Researcher: The target is a histidine phosphatase family protein from Sarcina: MKLYIIRHGNTYCNEKKLYCGREDVCLSEGGILNLRDLKEKFYYPLSEVYFTSGAKRANETLKILFNNVHFESIKDFWEYDFGDFELKSYEELRRNDKYIKWILDEDGRISCPNGESRIDFNNRVKERFIKFLNDLQERNVENVCLVTHGGVIVSILSEFLNEKNSSFYDLQPSCGQGYELEISFYEENVEVSIKNKIPMKR

The starting nanobody, numbered sequentially, is: EVQLQASGGGLVQAGGSLRLSCAASRSNQKFLAQGWYRQAPGKQRELVASITSMFFEEYPDSVKGRFAISRDNAENTVYLQMNSLKPEDTAVYYCNTLRGVEKTFWGQGTQVTVSS

In silico complex, binder last:
């Protein structure tokens, strides 16, 4: 099974470096133009079925990249819920004790106030991804596209990637970009390998 | 205790490139931000690039589009790719790691000299 996983295009939050997860913001004008430019200059492989997280920015990205294709939404692939940190910058938060404790938390048990912990986020993504792949395998789907968020892509790759030679920053793609993943099933396990970056040269 | 070692400085002609490296003594430590700063003779130390643990990057206008910060978690190293170098980029470059409000760790500096 091939999975094309794509990070949504730029929003004003990306441009202004604001935390944005649960907030349902649209693509910026610059984000829309950037996606159109990428689509014109490069190649996004076609799929049999299409999915998003259901967030406006993910839906808009899919519609721009793949035109009027039908797609389904999976809410468990929504970005990390930053709670009270939503729509705030690092500069606004860097002296906040709750923010510092959350960032420096090695166990991942500390939640953003009114938001998620890293453990809760990673578990919801992991559990839904396994179900997602099993459902698609039962349908005999060979090629699937998912437009989602940077944190979700990193969570999936950190959990399932078979090769561990990449640095952490290499896992999160730029907005509007992503990976062609090869999915393998064996002995109740899922293994993922990166085959290419998306979009591809024409 | 984090110890930082900056390297990769040197002499380069205007328009050239350099890549600075900053290796930390301990792997897998959480941090708020990591950054590159520079200090020219007679001037104050200024931010050149920063990256947060959530990968937010910041650059002053003087280097935006020319410099890029990156991090290799496997090697526990922060990099500064400097392109299209100008004589005014001549300075001692320092890296740091911020782990709290007043918990900043600095590396030794590395000299970058850009000739006309």

Modeller: Every structure and outcome here is a computed prediction, with no lab measurement behind it.

Researcher: The first mutant takes nanobody phenylalanine 56 to leucine and arginine 99 to leucine. Phe56, in CDR2, rests on the target's Lys17 and Tyr19, while Arg99, in CDR3, grazes its Leu104. What happens?

Modeller: Predicted affinity is far lower, and no reliable pose emerges. Either swap could be responsible.

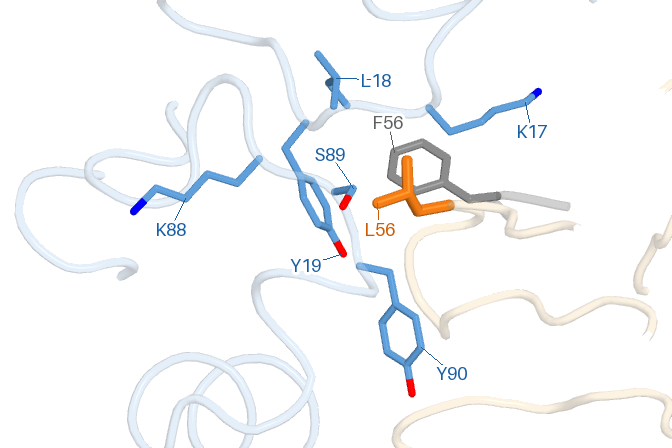
Phenylalanine 56 to leucine near Lys17, Leu18 and Tyr19, with the old side chain gray, the new one orange and the target's residues blue. Throughout, dashed lines are the polar contacts of just the one model drawn; only those that persist from model to model count as bonds in the text.

Researcher: What about alanine 33 to glutamate, in CDR1? The alanine only brushes target Tyr90.

Modeller: It scores above the start and becomes the running best. Glu33 lies against Tyr90 and hydrogen-bonds to it, probably helped by its longer reach and polar tip. Nanobody Glu58 also gains a salt bridge to target Lys17.

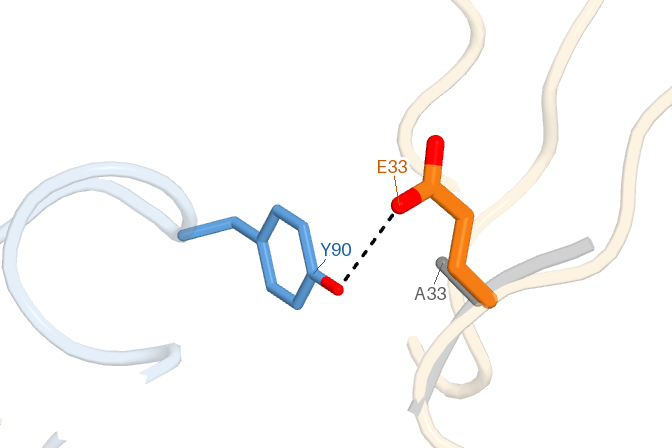
Alanine 33 to glutamate beside target Tyr90.

Researcher: Then phenylalanine 56 to arginine, with arginine 99 to tyrosine? Phe56 still covers the target's Lys17 and Tyr19, and Arg99 skims its Leu104 and Glu106.

Modeller: This falls far below the running best. Both new residues make only glancing contact. Arg56 gives up the ring's packing and puts positive charge near Lys17, a plausible cost, though Tyr99 may contribute.

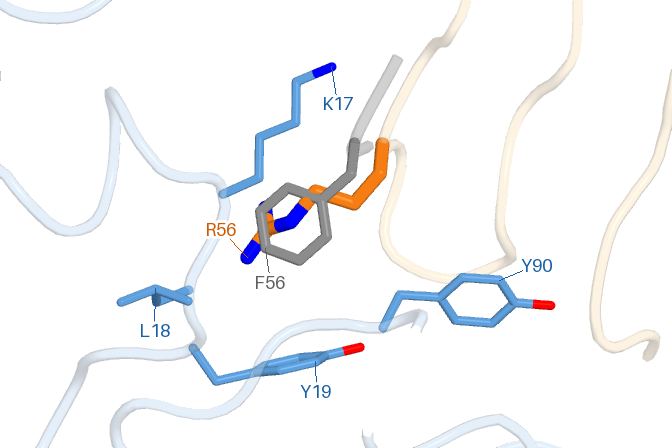
Phenylalanine 56 to arginine near target Lys17, Leu18 and Tyr19.

Researcher: How does leucine 32 to tyrosine fare? This CDR1 leucine sits against Ile100 and Ile103 on a target helix.

Modeller: Predicted affinity is much lower, with no dependable pose. A bulky ring with a polar hydroxyl may fit that greasy patch poorly.

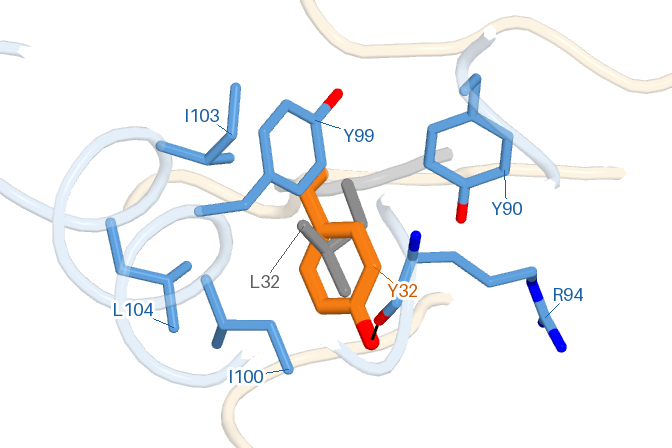
Leucine 32 to tyrosine near target Tyr90, Ile100 and Ile103.

Researcher: Consider phenylalanine 55 to glycine, glutamate 58 to isoleucine and leucine 98 to alanine. In CDR2, Phe55 grazes target Asp170 and Gln172, and Glu58 pairs with target Lys17. Leu98, in CDR3, brushes target Tyr90.

Modeller: The mutant scores far below the running best and cannot be placed confidently. It sheds two large hydrophobic side chains and a charge together, so the cause is unresolved.

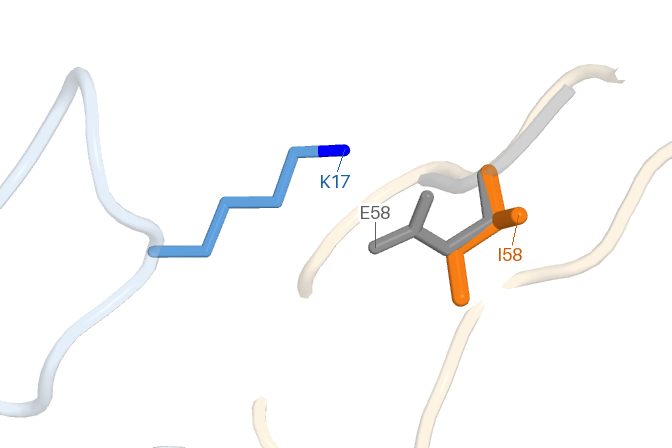
Glutamate 58 to isoleucine beside target Lys17, with the mutant laid onto the earlier pose.

Researcher: And serine 53 to valine? That CDR2 serine just reaches target Ile103.

Modeller: Predicted affinity is about unchanged, so the running best stays. Val53 packs against target Tyr90 and Ile103, and nanobody Arg26 pairs with target Glu106. But neighbouring CDR2 residues lose contacts with the target's Lys17, Tyr19 and Phe82, perhaps cancelling the gains.

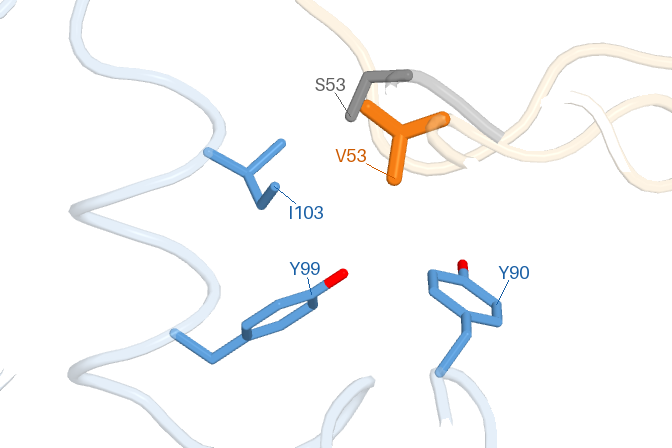
Serine 53 to valine near target Tyr90, Tyr99 and Ile103.

Researcher: Suppose leucine 32 goes to phenylalanine, glutamate 33 to tryptophan and serine 53 to phenylalanine. They currently meet the target's Ile100 and Ile103, its Tyr90, and the edge of Ile103, respectively.

Modeller: That scores far below the running best. The nanobody adopts another pose, with the new rings against target residues including Val154, Phe168 and Tyr169. Together they may be too bulky for the original site.

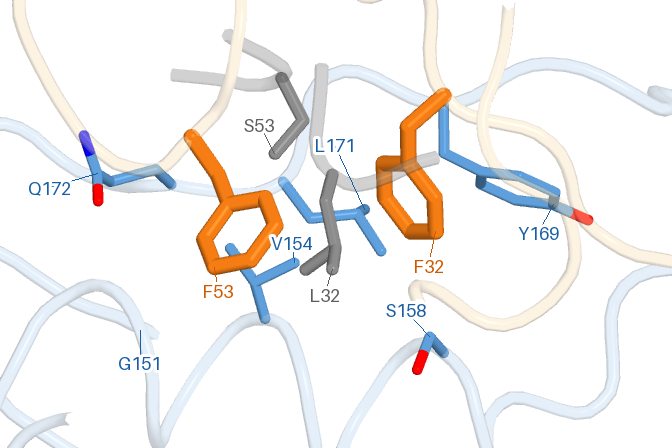
Leucine 32 to phenylalanine and serine 53 to phenylalanine near target Gly151, Val154 and Tyr169, with the old binder laid onto the new pose.

Researcher: What of phenylalanine 31 to tryptophan, threonine 52 to glycine and phenylalanine 55 to leucine? Phe31, in CDR1, skims target Ile103 and Leu104. In CDR2, Thr52 leans on target Tyr90, and Phe55 grazes target Asp170 and Gln172.

Modeller: Predicted affinity ends up far lower, and the pose is uncertain. Removing the side chain that meets Tyr90 could matter, but that swap is not isolated.

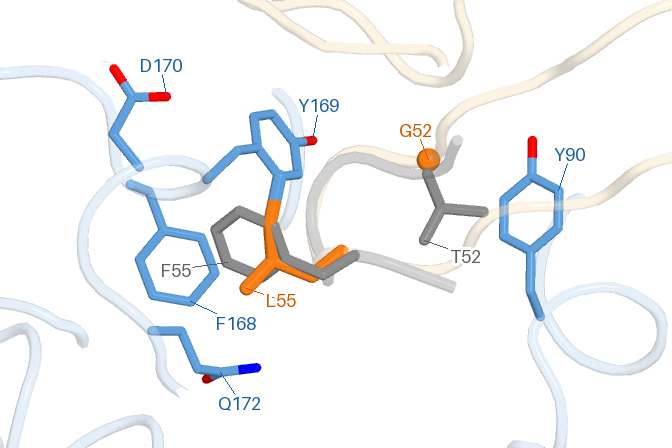
Phenylalanine 55 to leucine and threonine 52 to glycine near target Tyr90, Asp170 and Gln172.

Researcher: How about leucine 32 to valine, serine 53 to isoleucine and leucine 98 to valine? Leu32 contacts target Ile100 and Ile103, while Ser53 and Leu98 lightly touch target Ile103 and Tyr90, respectively.

Modeller: It lands far below the running best, without a trustworthy pose. All three new side chains branch next to the backbone, which might constrain the loops, but no contacts are available to explain it.

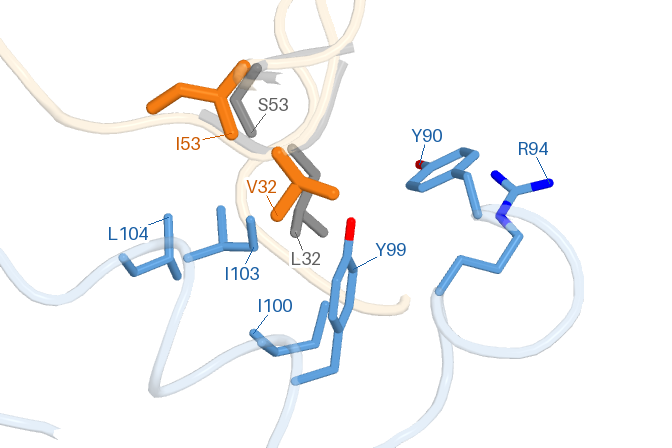
Leucine 32 to valine and serine 53 to isoleucine near target Tyr90, Ile100 and Ile103.

Researcher: And serine 53 to leucine alone, where the serine brushes target Ile103?

Modeller: Much lower predicted affinity. Leu53 packs against Ile103, but nanobody Leu32 loses target Ile100 and gains target Tyr90. Since valine is tolerated, the longer leucine may crowd this spot.

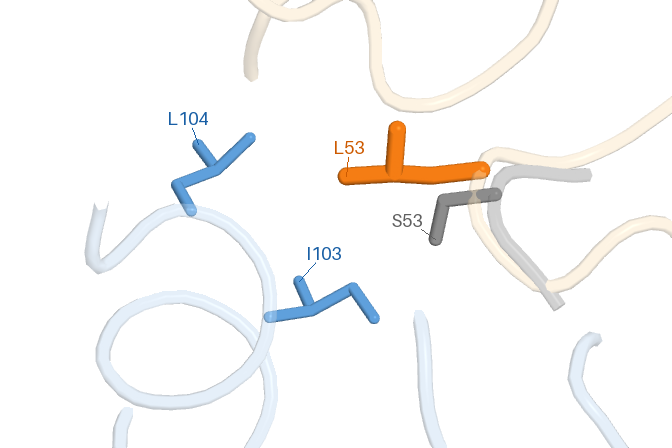
Serine 53 to leucine near target Ile103 and Leu104.

Researcher: Take phenylalanine 31 to tyrosine with threonine 52 to phenylalanine. Phe31 skims target Ile103 and Leu104, and Thr52 rests on target Tyr90.

Modeller: The pair scores below the running best. Both positions keep their partners, but nanobody Phe55 takes over target Tyr19 and Phe82 from nanobody Met54. CDR2 may be shifting to fit the new ring, though the contacts don't clearly explain the drop.

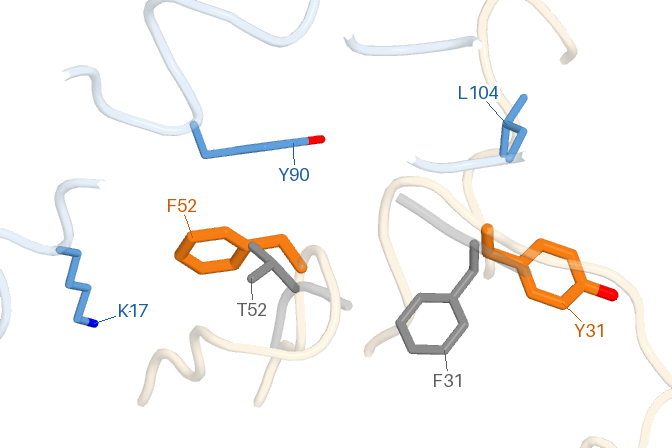
Threonine 52 to phenylalanine and phenylalanine 31 to tyrosine near target Lys17, Tyr90 and Leu104.

Researcher: What about lysine 30 to arginine and methionine 54 to phenylalanine? Lys30, in CDR1, lies on target Leu104 and Glu106, close to the like charge of target Arg118. Met54, in CDR2, meets target Tyr19, Phe82 and Trp102.

Modeller: Predicted affinity is higher, making this the running best. Arg30 adds a hydrogen bond to the backbone of target Ile103, despite remaining near Arg118. Phe54 keeps the aromatic partners and also reaches Ile103. Arginine's extra hydrogen-bond donors or the ring's broad face could each help.

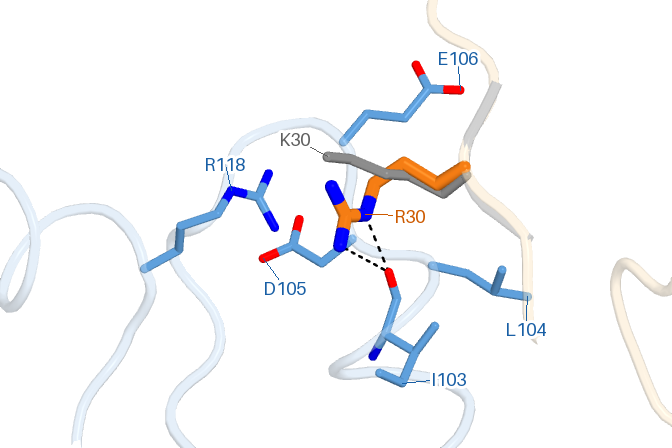
Lysine 30 to arginine near target Ile103, Leu104, Glu106 and Arg118.

Researcher: Now glutamate 33 to asparagine, phenylalanine 55 to isoleucine and phenylalanine 56 to tyrosine? Their target partners are Tyr90 for Glu33, Gln172 for Phe55, and Lys17, Leu18 and Tyr19 for Phe56.

Modeller: This scores far below the running best, with no convincing placement. The shorter asparagine might miss Tyr90, but either other swap could be the cause.

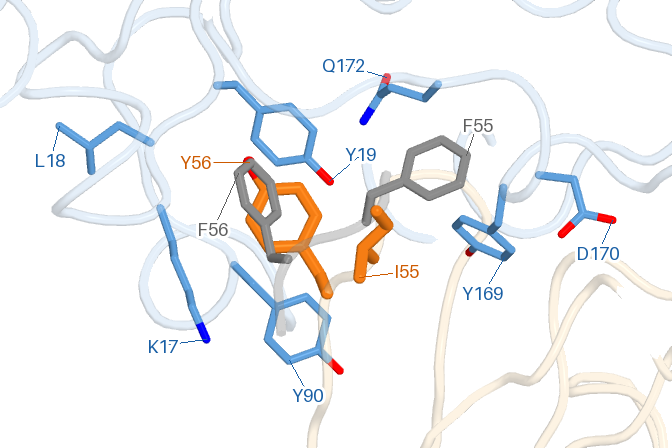
Phenylalanine 56 to tyrosine and phenylalanine 55 to isoleucine near target Lys17, Tyr19 and Gln172.

Researcher: Within CDR2, what about serine 53 to glycine, glutamate 57 to lysine and glutamate 58 to glutamine? Ser53 now packs against target Ile103. Glu57 makes a backbone hydrogen bond to target Lys17, and Glu58 salt-bridges that lysine.

Modeller: The trio scores above the running best and replaces it. Gly53 makes a backbone hydrogen bond to target Tyr19, Lys57 keeps its backbone bond and pairs with target Asp170, and Gln58 only grazes Lys17. Nanobody Phe54 leaves its aromatic partners, while Phe55 gains Tyr19 and Arg99 pairs with target Glu106. Glycine's flexibility and the reversed charge may both help, but neither is isolated.

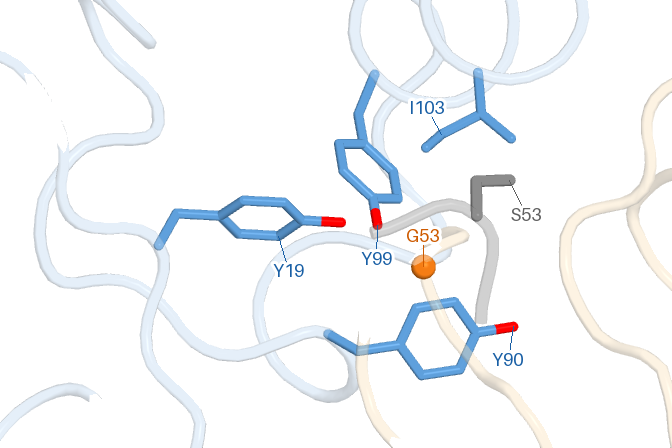
Serine 53 to glycine near target Tyr19, Tyr90 and Ile103, with the old binder laid onto the new pose.

Researcher: And phenylalanine 56 to isoleucine? The ring spans target Lys17, Leu18 and Tyr19.

Modeller: Predicted affinity is lower. Ile56 loses Leu18, and although nanobody Phe54 regains its aromatic partners, Gly53 and Phe55 lose target Tyr19. The flat ring probably seats CDR2 better on this loop.

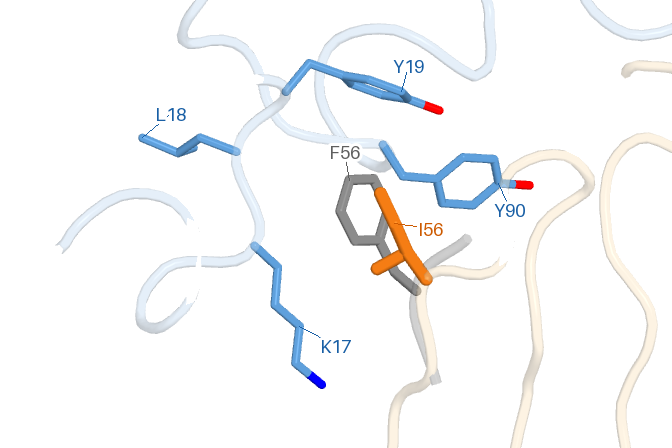
Phenylalanine 56 to isoleucine near target Lys17, Leu18 and Tyr19.

Researcher: Which design comes out best overall?

Modeller: The one carrying Arg30, Glu33, Gly53, Phe54, Lys57 and Gln58. It scores far above the start, with a confidently predicted interface: EVQLQASGGGLVQAGGSLRLSCAASRSNQRFLEQGWYRQAPGKQRELVASITGFFFKQYPDSVKGRFAISRDNAENTVYLQMNSLKPEDTAVYYCNTLRGVEKTFWGQGTQVTVSS

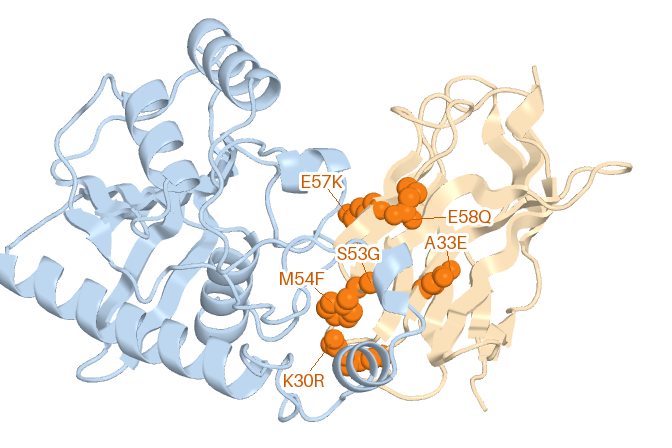
The whole final complex, with the target pale blue, the binder pale orange and side chains that differ from the start as orange spheres.

Researcher: So what does this target want from a binder?

Modeller: The predictions favor leucine at nanobody position 32 against target Ile100 and Ile103, with Glu33 hydrogen-bonding to target Tyr90 and Thr52 packed against that ring. They favor phenylalanine at 56 across the target's Lys17 to Tyr19 loop, with Phe55 meeting its Tyr19 and Phe82.

Around that core, the best model has nanobody Arg26 and Arg99 pairing with target Glu106, Lys57 pairing with target Asp170, and Arg30 bonding to the backbone of target Ile103 and Asp105. Position 53 seems best kept small. Support for Arg30, Gly53, Phe54, Lys57 and Gln58 comes only from combined swaps, and the salt bridge from position 58 appears dispensable.

The clearest things to avoid are tyrosine at 32, leucine at 53 and isoleucine at 56, each of which lowers predicted affinity on its own.